# Reshaping a minibinder against RuvC

Our starting design was a helical minibinder of 77 residues, which lay with its first and third helices against the crossover junction endodeoxyribonuclease RuvC from Alphaproteobacteria. Nothing here was measured: structures and binding effects alike were computational predictions.

The target sequence: MQNVTRIIGIDPGLQRTGWGVIDIMGQNMKFVSSGTISSTVKTSLAFRLRKLYEELTHVVKTWHPEQAAVEEVFVNKDAVATLKLGQARAIALLVPAIEGLPVSEYAPNTIKKSIIGVGHGEKQQIHKMLPILMPGVKFSGSDAADALAIALCHAYHVTSGYYKILMKN

The starting binder: DEEEEEEAREVYWANVYLRRMEEYFRKIAPQISRELAEEIREALRKLRDAKDLESMREWRVEAFRLLVEATDKIEAQ

Modelled complex:
Amino acid sequence: MQNVTRIIGIDPGLQRTGWGVIDIMGQNMKFVSSGTISSTVKTSLAFRLRKLYEELTHVVKTWHPEQAAVEEVFVNKDAVATLKLGQARAIALLVPAIEGLPVSEYAPNTIKKSIIGVGHGEKQQIHKMLPILMPGVKFSGSDAADALAIALCHAYHVTSGYYKILMKN
Amino acid sequence: DEEEEEEAREVYWANVYLRRMEEYFRKIAPQISRELAEEIREALRKLRDAKDLESMREWRVEAFRLLVEATDKIEAQ
């Protein structure tokens, strides 16, 4: 009767890309899986991008999410770091798009506010909130935790239950 | 009206998070001091009973802070 919406959140990075998959059914938020895709600077850029593409594609084909969410990047003063993040981000957008998923993007402050309720606070607080909000959640490292937070932020923005509150008035 | 929609979304999700926090609290309550458990119970009750957005936001943040403190204490044992 109730539909389950499966969401993948992706925290892009060339060295480490986090991913997290959750299910939303009404007010229930359920952890499905999470992980990190890694590559070393000792291999060529082309190989690193291929590895990210192949492994992220495998994640999408394994868990069959219906919607994808990716964190927006901030341009910083380090041009090389900004370029590398952009390259990883392009793969993070491309993979779900190729698989036919709608892809949404969220700014870091938007993600933080959707979970904590205020725009200030530490990322470490978000990671501590995940086990409180999703029983049984498992993540290894901060990249997977950040990806789960991105997925929750997406759930916050696509859930339509709040229309009942609007109609009450 | 975009502001009304965002406020409604905020109320909806505060209630979703309240349910999660209450379930989590029931699980951890036997593992913490009675004093801390009463502080958490009171914060959750105030969040549930909040009548305006400002109160809702304040008690949401306070309930979360207390639950993180409780979790940290359990992990330190």

On binder helix 1, W13 sat among the target's M29, A155, Y156 and T159, Y17 met target M29, I115 and L133, and the early turns leaned on the region around target Y162. On helix 3, the binder's F64, L67 and D72 faced the target's M129, I132 and K128, respectively.

All mutations were in the binder. Each new design was made from, and compared with, the best so far, which I'll call the working design.

## W13N and V61A

With W13N and V61A, the binder was predicted to grip the target far worse. The tryptophan had filled a broad site and hydrogen-bonded to the backbone of target Y156, while V61, on helix 3, had only grazed target I116 and V118. Losing the ring seemed the likelier cause, but the mutant could not be placed reliably.

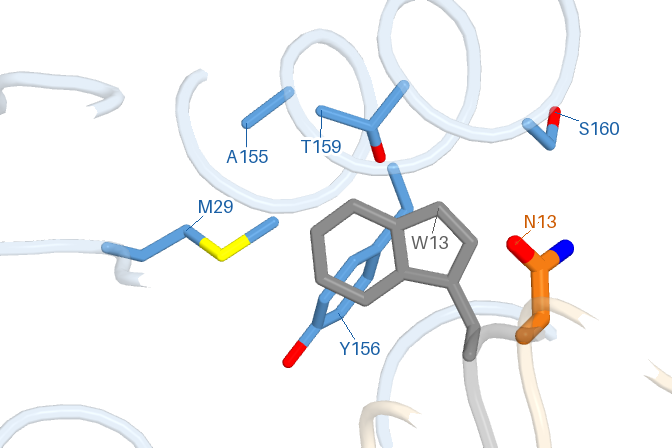
W13N, with the old side chain gray, the new one orange, and target M29, A155, Y156 and T159 blue. The close-ups each come from a single predicted structure, whose polar contacts are dashed; the text counts only contacts that most of the models share.

## R9F and R60L

What R9F and R60L produced was much weaker predicted binding. On helix 1, R9 had rested against target Y156 and Y162; on helix 3, R60 had hydrogen-bonded to the backbone of target S114. Both replacements removed charge and hydrogen-bond donors, but no dependable arrangement emerged to show what mattered.

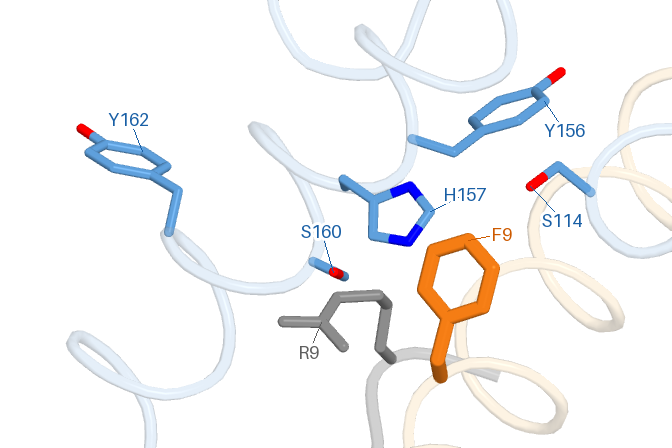
R9F beside target Y156, H157, S160 and Y162.

## W13V and L67I

When W13V and L67I were introduced, the modelled complex was weaker. Of the tryptophan's target partners, valine kept only Y156, without the hydrogen bond. On helix 3, isoleucine scarcely reached target I132. Both changes thinned the hydrophobic contact, so either could have contributed.

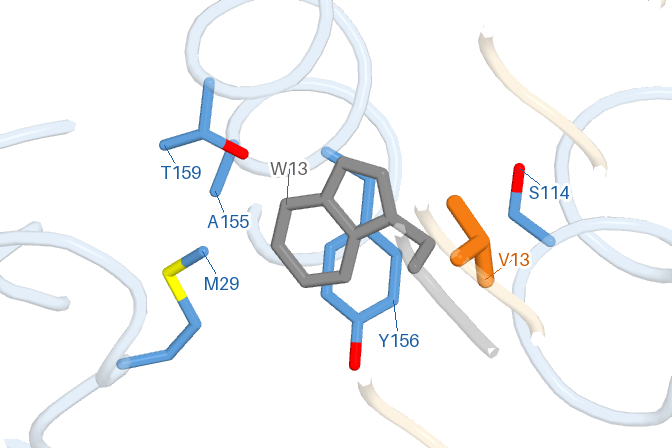
W13V with target M29, A155, Y156 and T159.

## W13H and L67V

For W13H and L67V, predicted binding deteriorated sharply. Histidine offered a smaller, more polar ring than tryptophan, and valine was shorter than the leucine that had met target I132. Lost packing was plausible, though the binder's placement was too uncertain to confirm it.

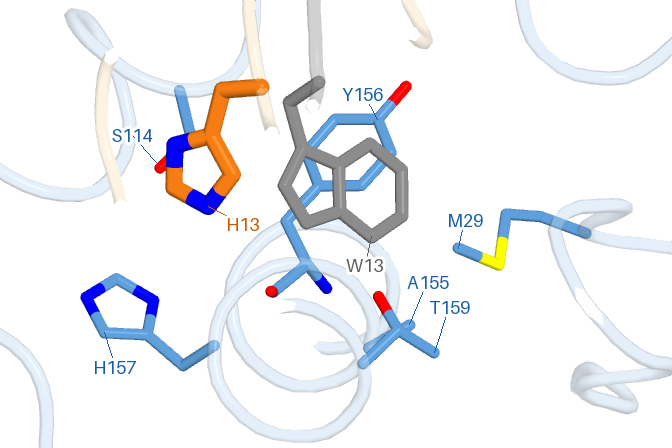
W13H near target M29, A155, Y156 and H157.

## V61I and F64R

With V61I and F64R, the computed grip was far worse. Isoleucine settled against target V118, while arginine kept the phenylalanine's contact with target M129 and added a hydrogen bond to the backbone of target I116. However, binder W13 lost target M29 and A155. Accommodating a long, charged residue on helix 3 may have disturbed helix 1.

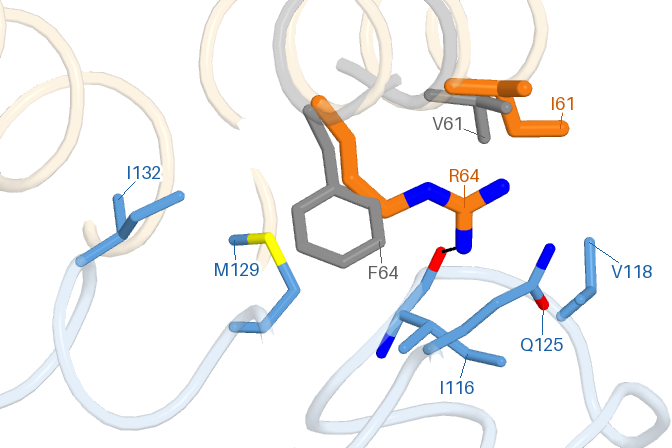
F64R and V61I with target I116, V118 and M129.

## E5L and W13M

E5L and W13M produced much weaker predicted binding. The binder shifted, and position 5, early in helix 1, traded target Y162 for K164. Methionine touched target S114 and Y156 but lacked the tryptophan's wider contacts and hydrogen bond, suggesting that a flexible chain was a poor substitute for the flat ring.

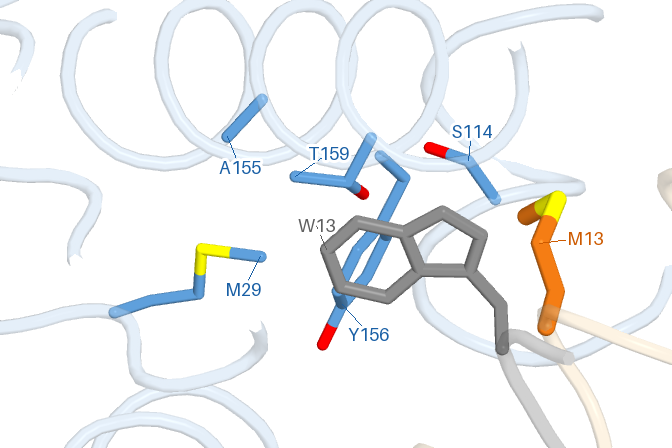
W13M beside target M29, S114 and Y156.

## V16I and F64L

When V16I and F64L were introduced, the predicted complex was tighter. Where phenylalanine had met only target M129, leucine also reached I132 and L133, perhaps fitting that hydrophobic patch more closely. On helix 1, position 16 kept target Q27 but lost M29, and binder W13 gained target L152. Neither mutation was tested alone, and both entered the working design.

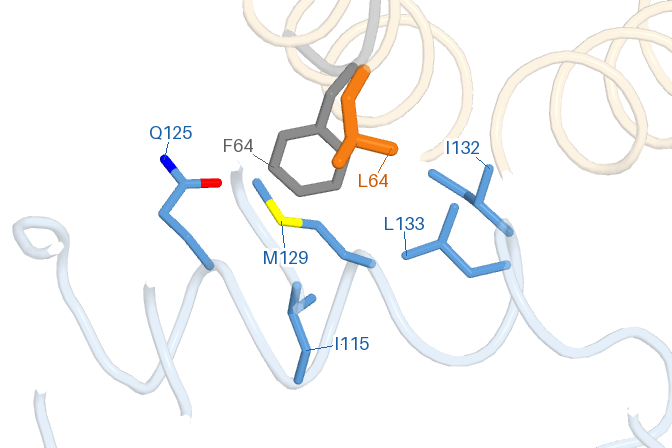
F64L with target M129, I132 and L133.

## E6A and R19Y

For E6A and R19Y, predicted binding fell far below that of the new working design. On helix 1, E6 had hydrogen-bonded to target Y156 and R19 to target Q27, and neither replacement held a lasting contact. Losing these polar links together may have loosened the helix.

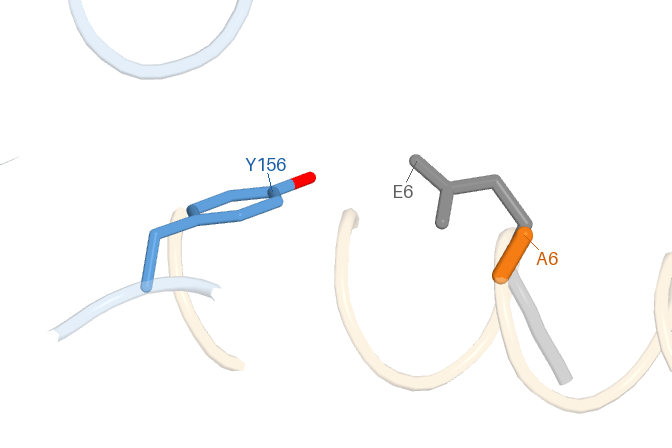
E6A beside target Y156.

## D1N, I16V, R20E and M56L

With D1N, I16V, R20E and M56L, the binder was expected to grip about the same. Positions 1 and 56 stayed out of the interface, and valine still met target Q27. Glutamate at 20, on helix 1, lost target M29 but kept L133 and P135, suggesting that this contact did not require positive charge. None was carried forward.

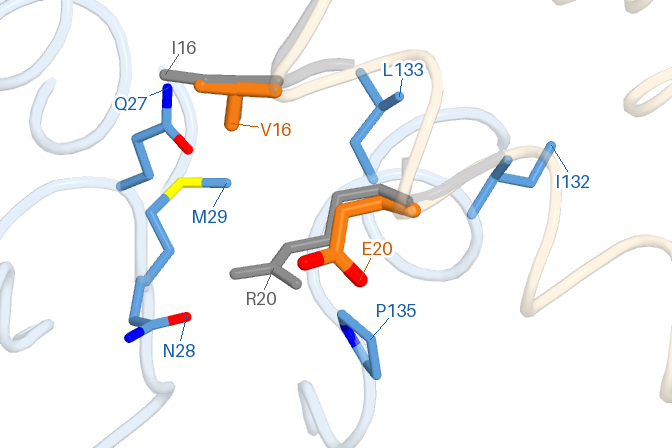
R20E and I16V with target Q27, M29, L133 and P135.

## E10N and D72S

What E10N and D72S produced was far weaker computed binding. Asparagine, on helix 1, gained a hydrogen bond to target Y156, but binder E6 lost its own. Serine gave up the salt bridge to target K128, which may have secured the end of helix 3, although that loss was not isolated.

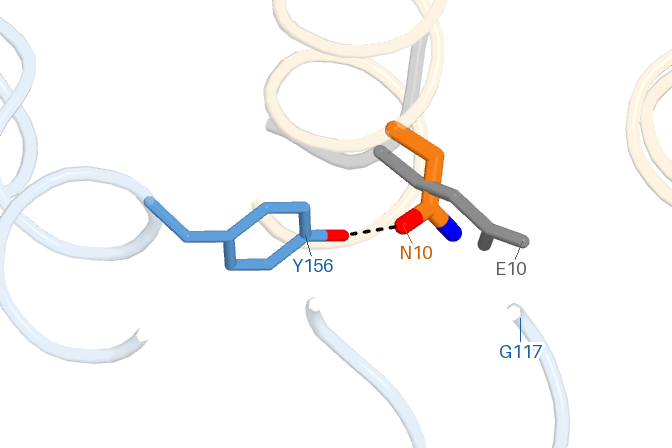
E10N near target G117 and Y156.

## K27R and L64N

When K27R and L64N were introduced, the complex was predicted to be about as tight as before. Position 27 remained clear of the target. Asparagine kept target M129, lost I132 and L133, and hydrogen-bonded to the backbone of target I116, possibly offsetting the lost packing without arginine's bulk or charge. The working design stayed unchanged.

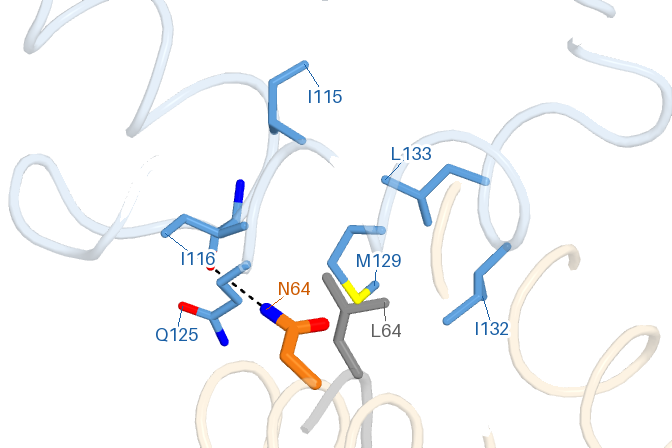
L64N with target I116, M129, I132 and L133.

## E6Y and W13H

For E6Y and W13H, modelled binding deteriorated greatly. Tyrosine gave up the glutamate's hydrogen bond and merely brushed target K113. Histidine retained only target Y156, with no backbone hydrogen bond, and the binder shifted, as though helix 1 had lost its anchor.

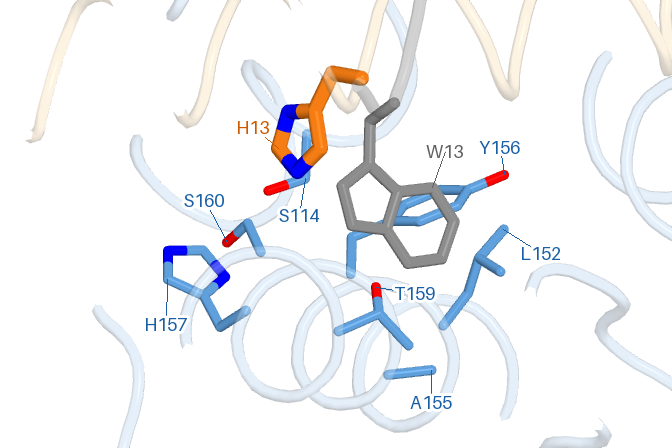
W13H with target L152, A155, Y156 and T159.

## E4I and K27Y

With E4I and K27Y, the predicted grip was worse. On helix 1, E4 had only skimmed target L166, and neither new residue engaged the target steadily. Binder E5 and A8 lost target Y162, but that had also happened in a design with unchanged predicted binding, so the contacts left this result unexplained.

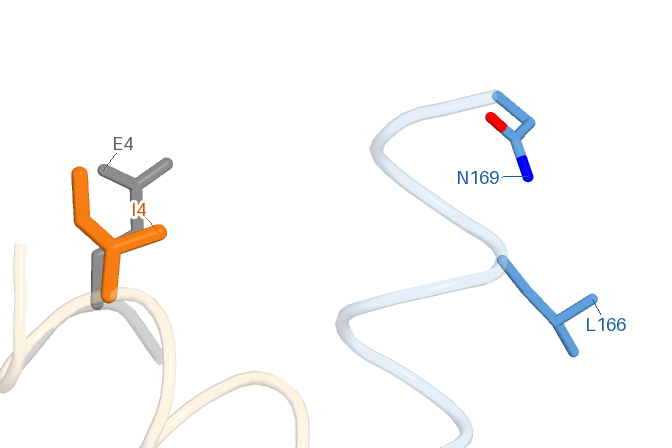
E4I near target L166 and N169.

## R20Y and V61A

R20Y and V61A produced tighter predicted binding. Tyrosine preserved the arginine's contacts with target M29, L133 and P135 and added a hydrogen bond to the M29 backbone, while binder R19 gained one to target N28. Alanine, like valine, hardly touched the target. A ring with a polar tip plausibly suited this hydrophobic patch, but the gain belonged to the pair, and both joined the working design.

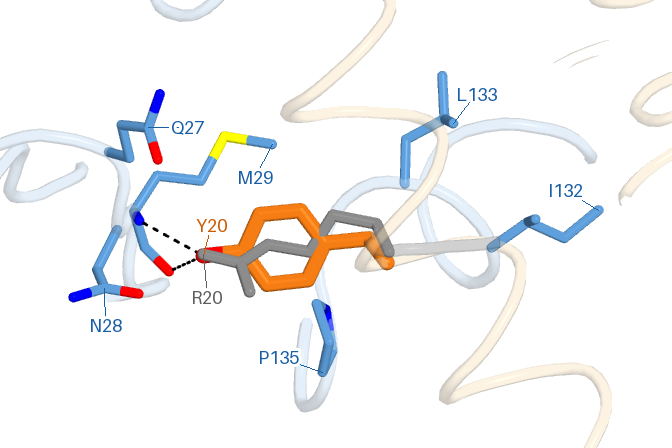
R20Y with target N28, M29, L133 and P135.

## W13F and Y17K

When W13F and Y17K were introduced, the modelled complex was weaker. Phenylalanine kept target M29, Y156 and T159, but lost L152, A155 and the backbone hydrogen bond. One turn along, lysine met only target Y156, giving up the tyrosine's bond to target S114 and its contacts with I115, L133 and L152. Either change could have been costly.

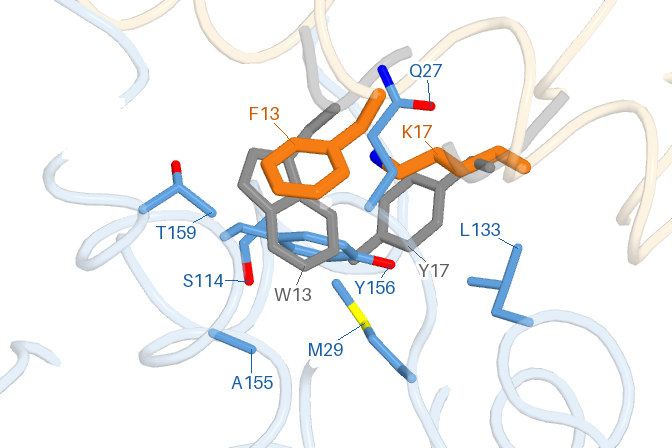
W13F and Y17K with target M29, S114, L133 and Y156.

## E4A, W13G, E23Q and E62K

For E4A, W13G, E23Q and E62K, predicted binding dropped steeply. Positions 4, 23 and 62 had little or no target contact before or after. Glycine left only a faint touch on target Y156 and also tends to destabilize helices, making it the main suspect.

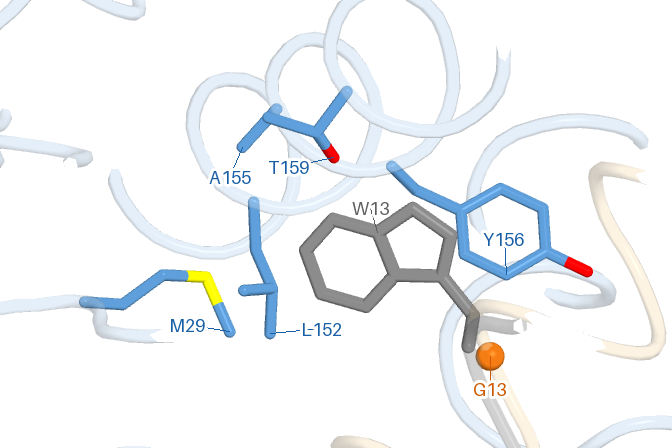
W13G beside target M29, L152, A155 and Y156.

## W13F and E23Q

With W13F and E23Q, the binder was predicted to grip worse. Position 23, on helix 1, stayed at the fringe of target P135. Phenylalanine retained target M29, A155 and Y156 but lost L152 and T159, and it had no ring NH to donate a hydrogen bond. Aromatic character alone appeared insufficient.

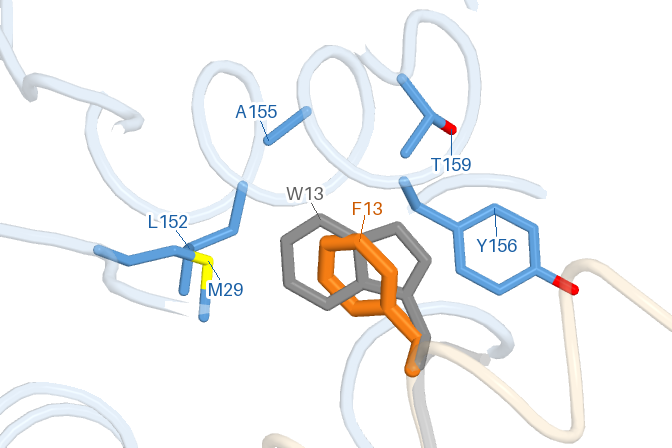
W13F with target M29, L152, A155, Y156 and T159.

## Y12I, Y17K, R60T and R65F

What Y12I, Y17K, R60T and R65F produced was tighter predicted binding. The binder shifted, and isoleucine on helix 1 met target S160 in place of the tyrosine's broader contacts. Lysine hydrogen-bonded to the backbones of target S114 and I115, as binder R60 had, while threonine at 60 only grazed target I116.

On helix 3, R65 had scarcely reached the target, whereas phenylalanine lay against target I116, Q125 and M129. Binder W13 also gained a hydrogen bond to target S160. Y17K had behaved differently alongside W13F, so its value probably depended on its neighbors. All four mutations were kept.

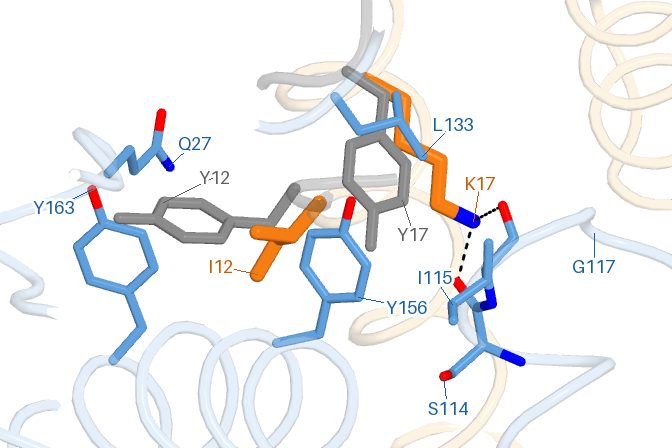
Y17K and Y12I with target Q27, S114, I115, L133 and Y156.

## The final design and what this target wants

That design was the best overall, with far better predicted binding than the start and a confidently modelled interface. It carried Y12I, V16I, Y17K, R20Y, R60T, V61A, F64L and R65F.

The final sequence: DEEEEEEAREVIWANIKLRYMEEYFRKIAPQISRELAEEIREALRKLRDAKDLESMREWTAEALFLLVEATDKIEAQ

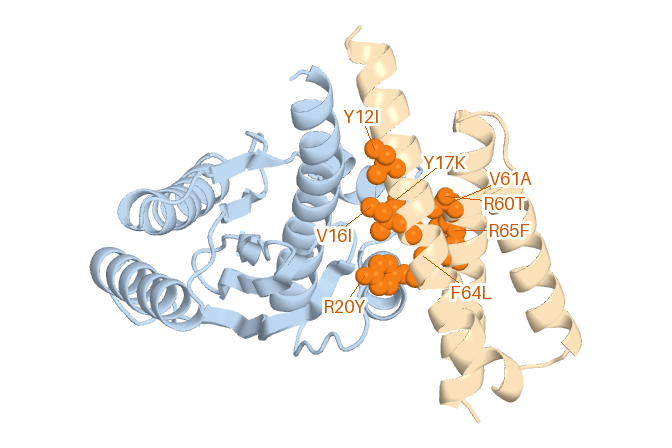
The final complex, with the target pale blue, the binder pale orange, and side chains that differ from the start as orange spheres.

So what should we take away? Most consistently, the predictions favored tryptophan at binder position 13, offering a broad ring and a hydrogen bond to the backbone of target Y156. Every design that replaced it fared worse, although each carried other mutations too. Further along helix 1, they favored a donor at 17 that could reach the target backbone at S114 and I115, and tyrosine at 20 against target M29, L133 and P135. Position 16 accepted valine or isoleucine.

On helix 3, the predictions favored hydrophobic side chains at 64, 65, 67 and 68, covering the target surface around I116, M129, I132 and L133, with an acidic residue at 72 facing target K128. Position 64 also tolerated a compact, neutral asparagine.

They argued against shrinking position 13 and, more tentatively, against arginine at 64, valine or isoleucine at 67, and removing polar links without replacing them. Contacts from the first turns of helix 1 appeared more negotiable. Overall, the predictions favored close hydrophobic packing, held in register by hydrogen bonds to the target's exposed backbone.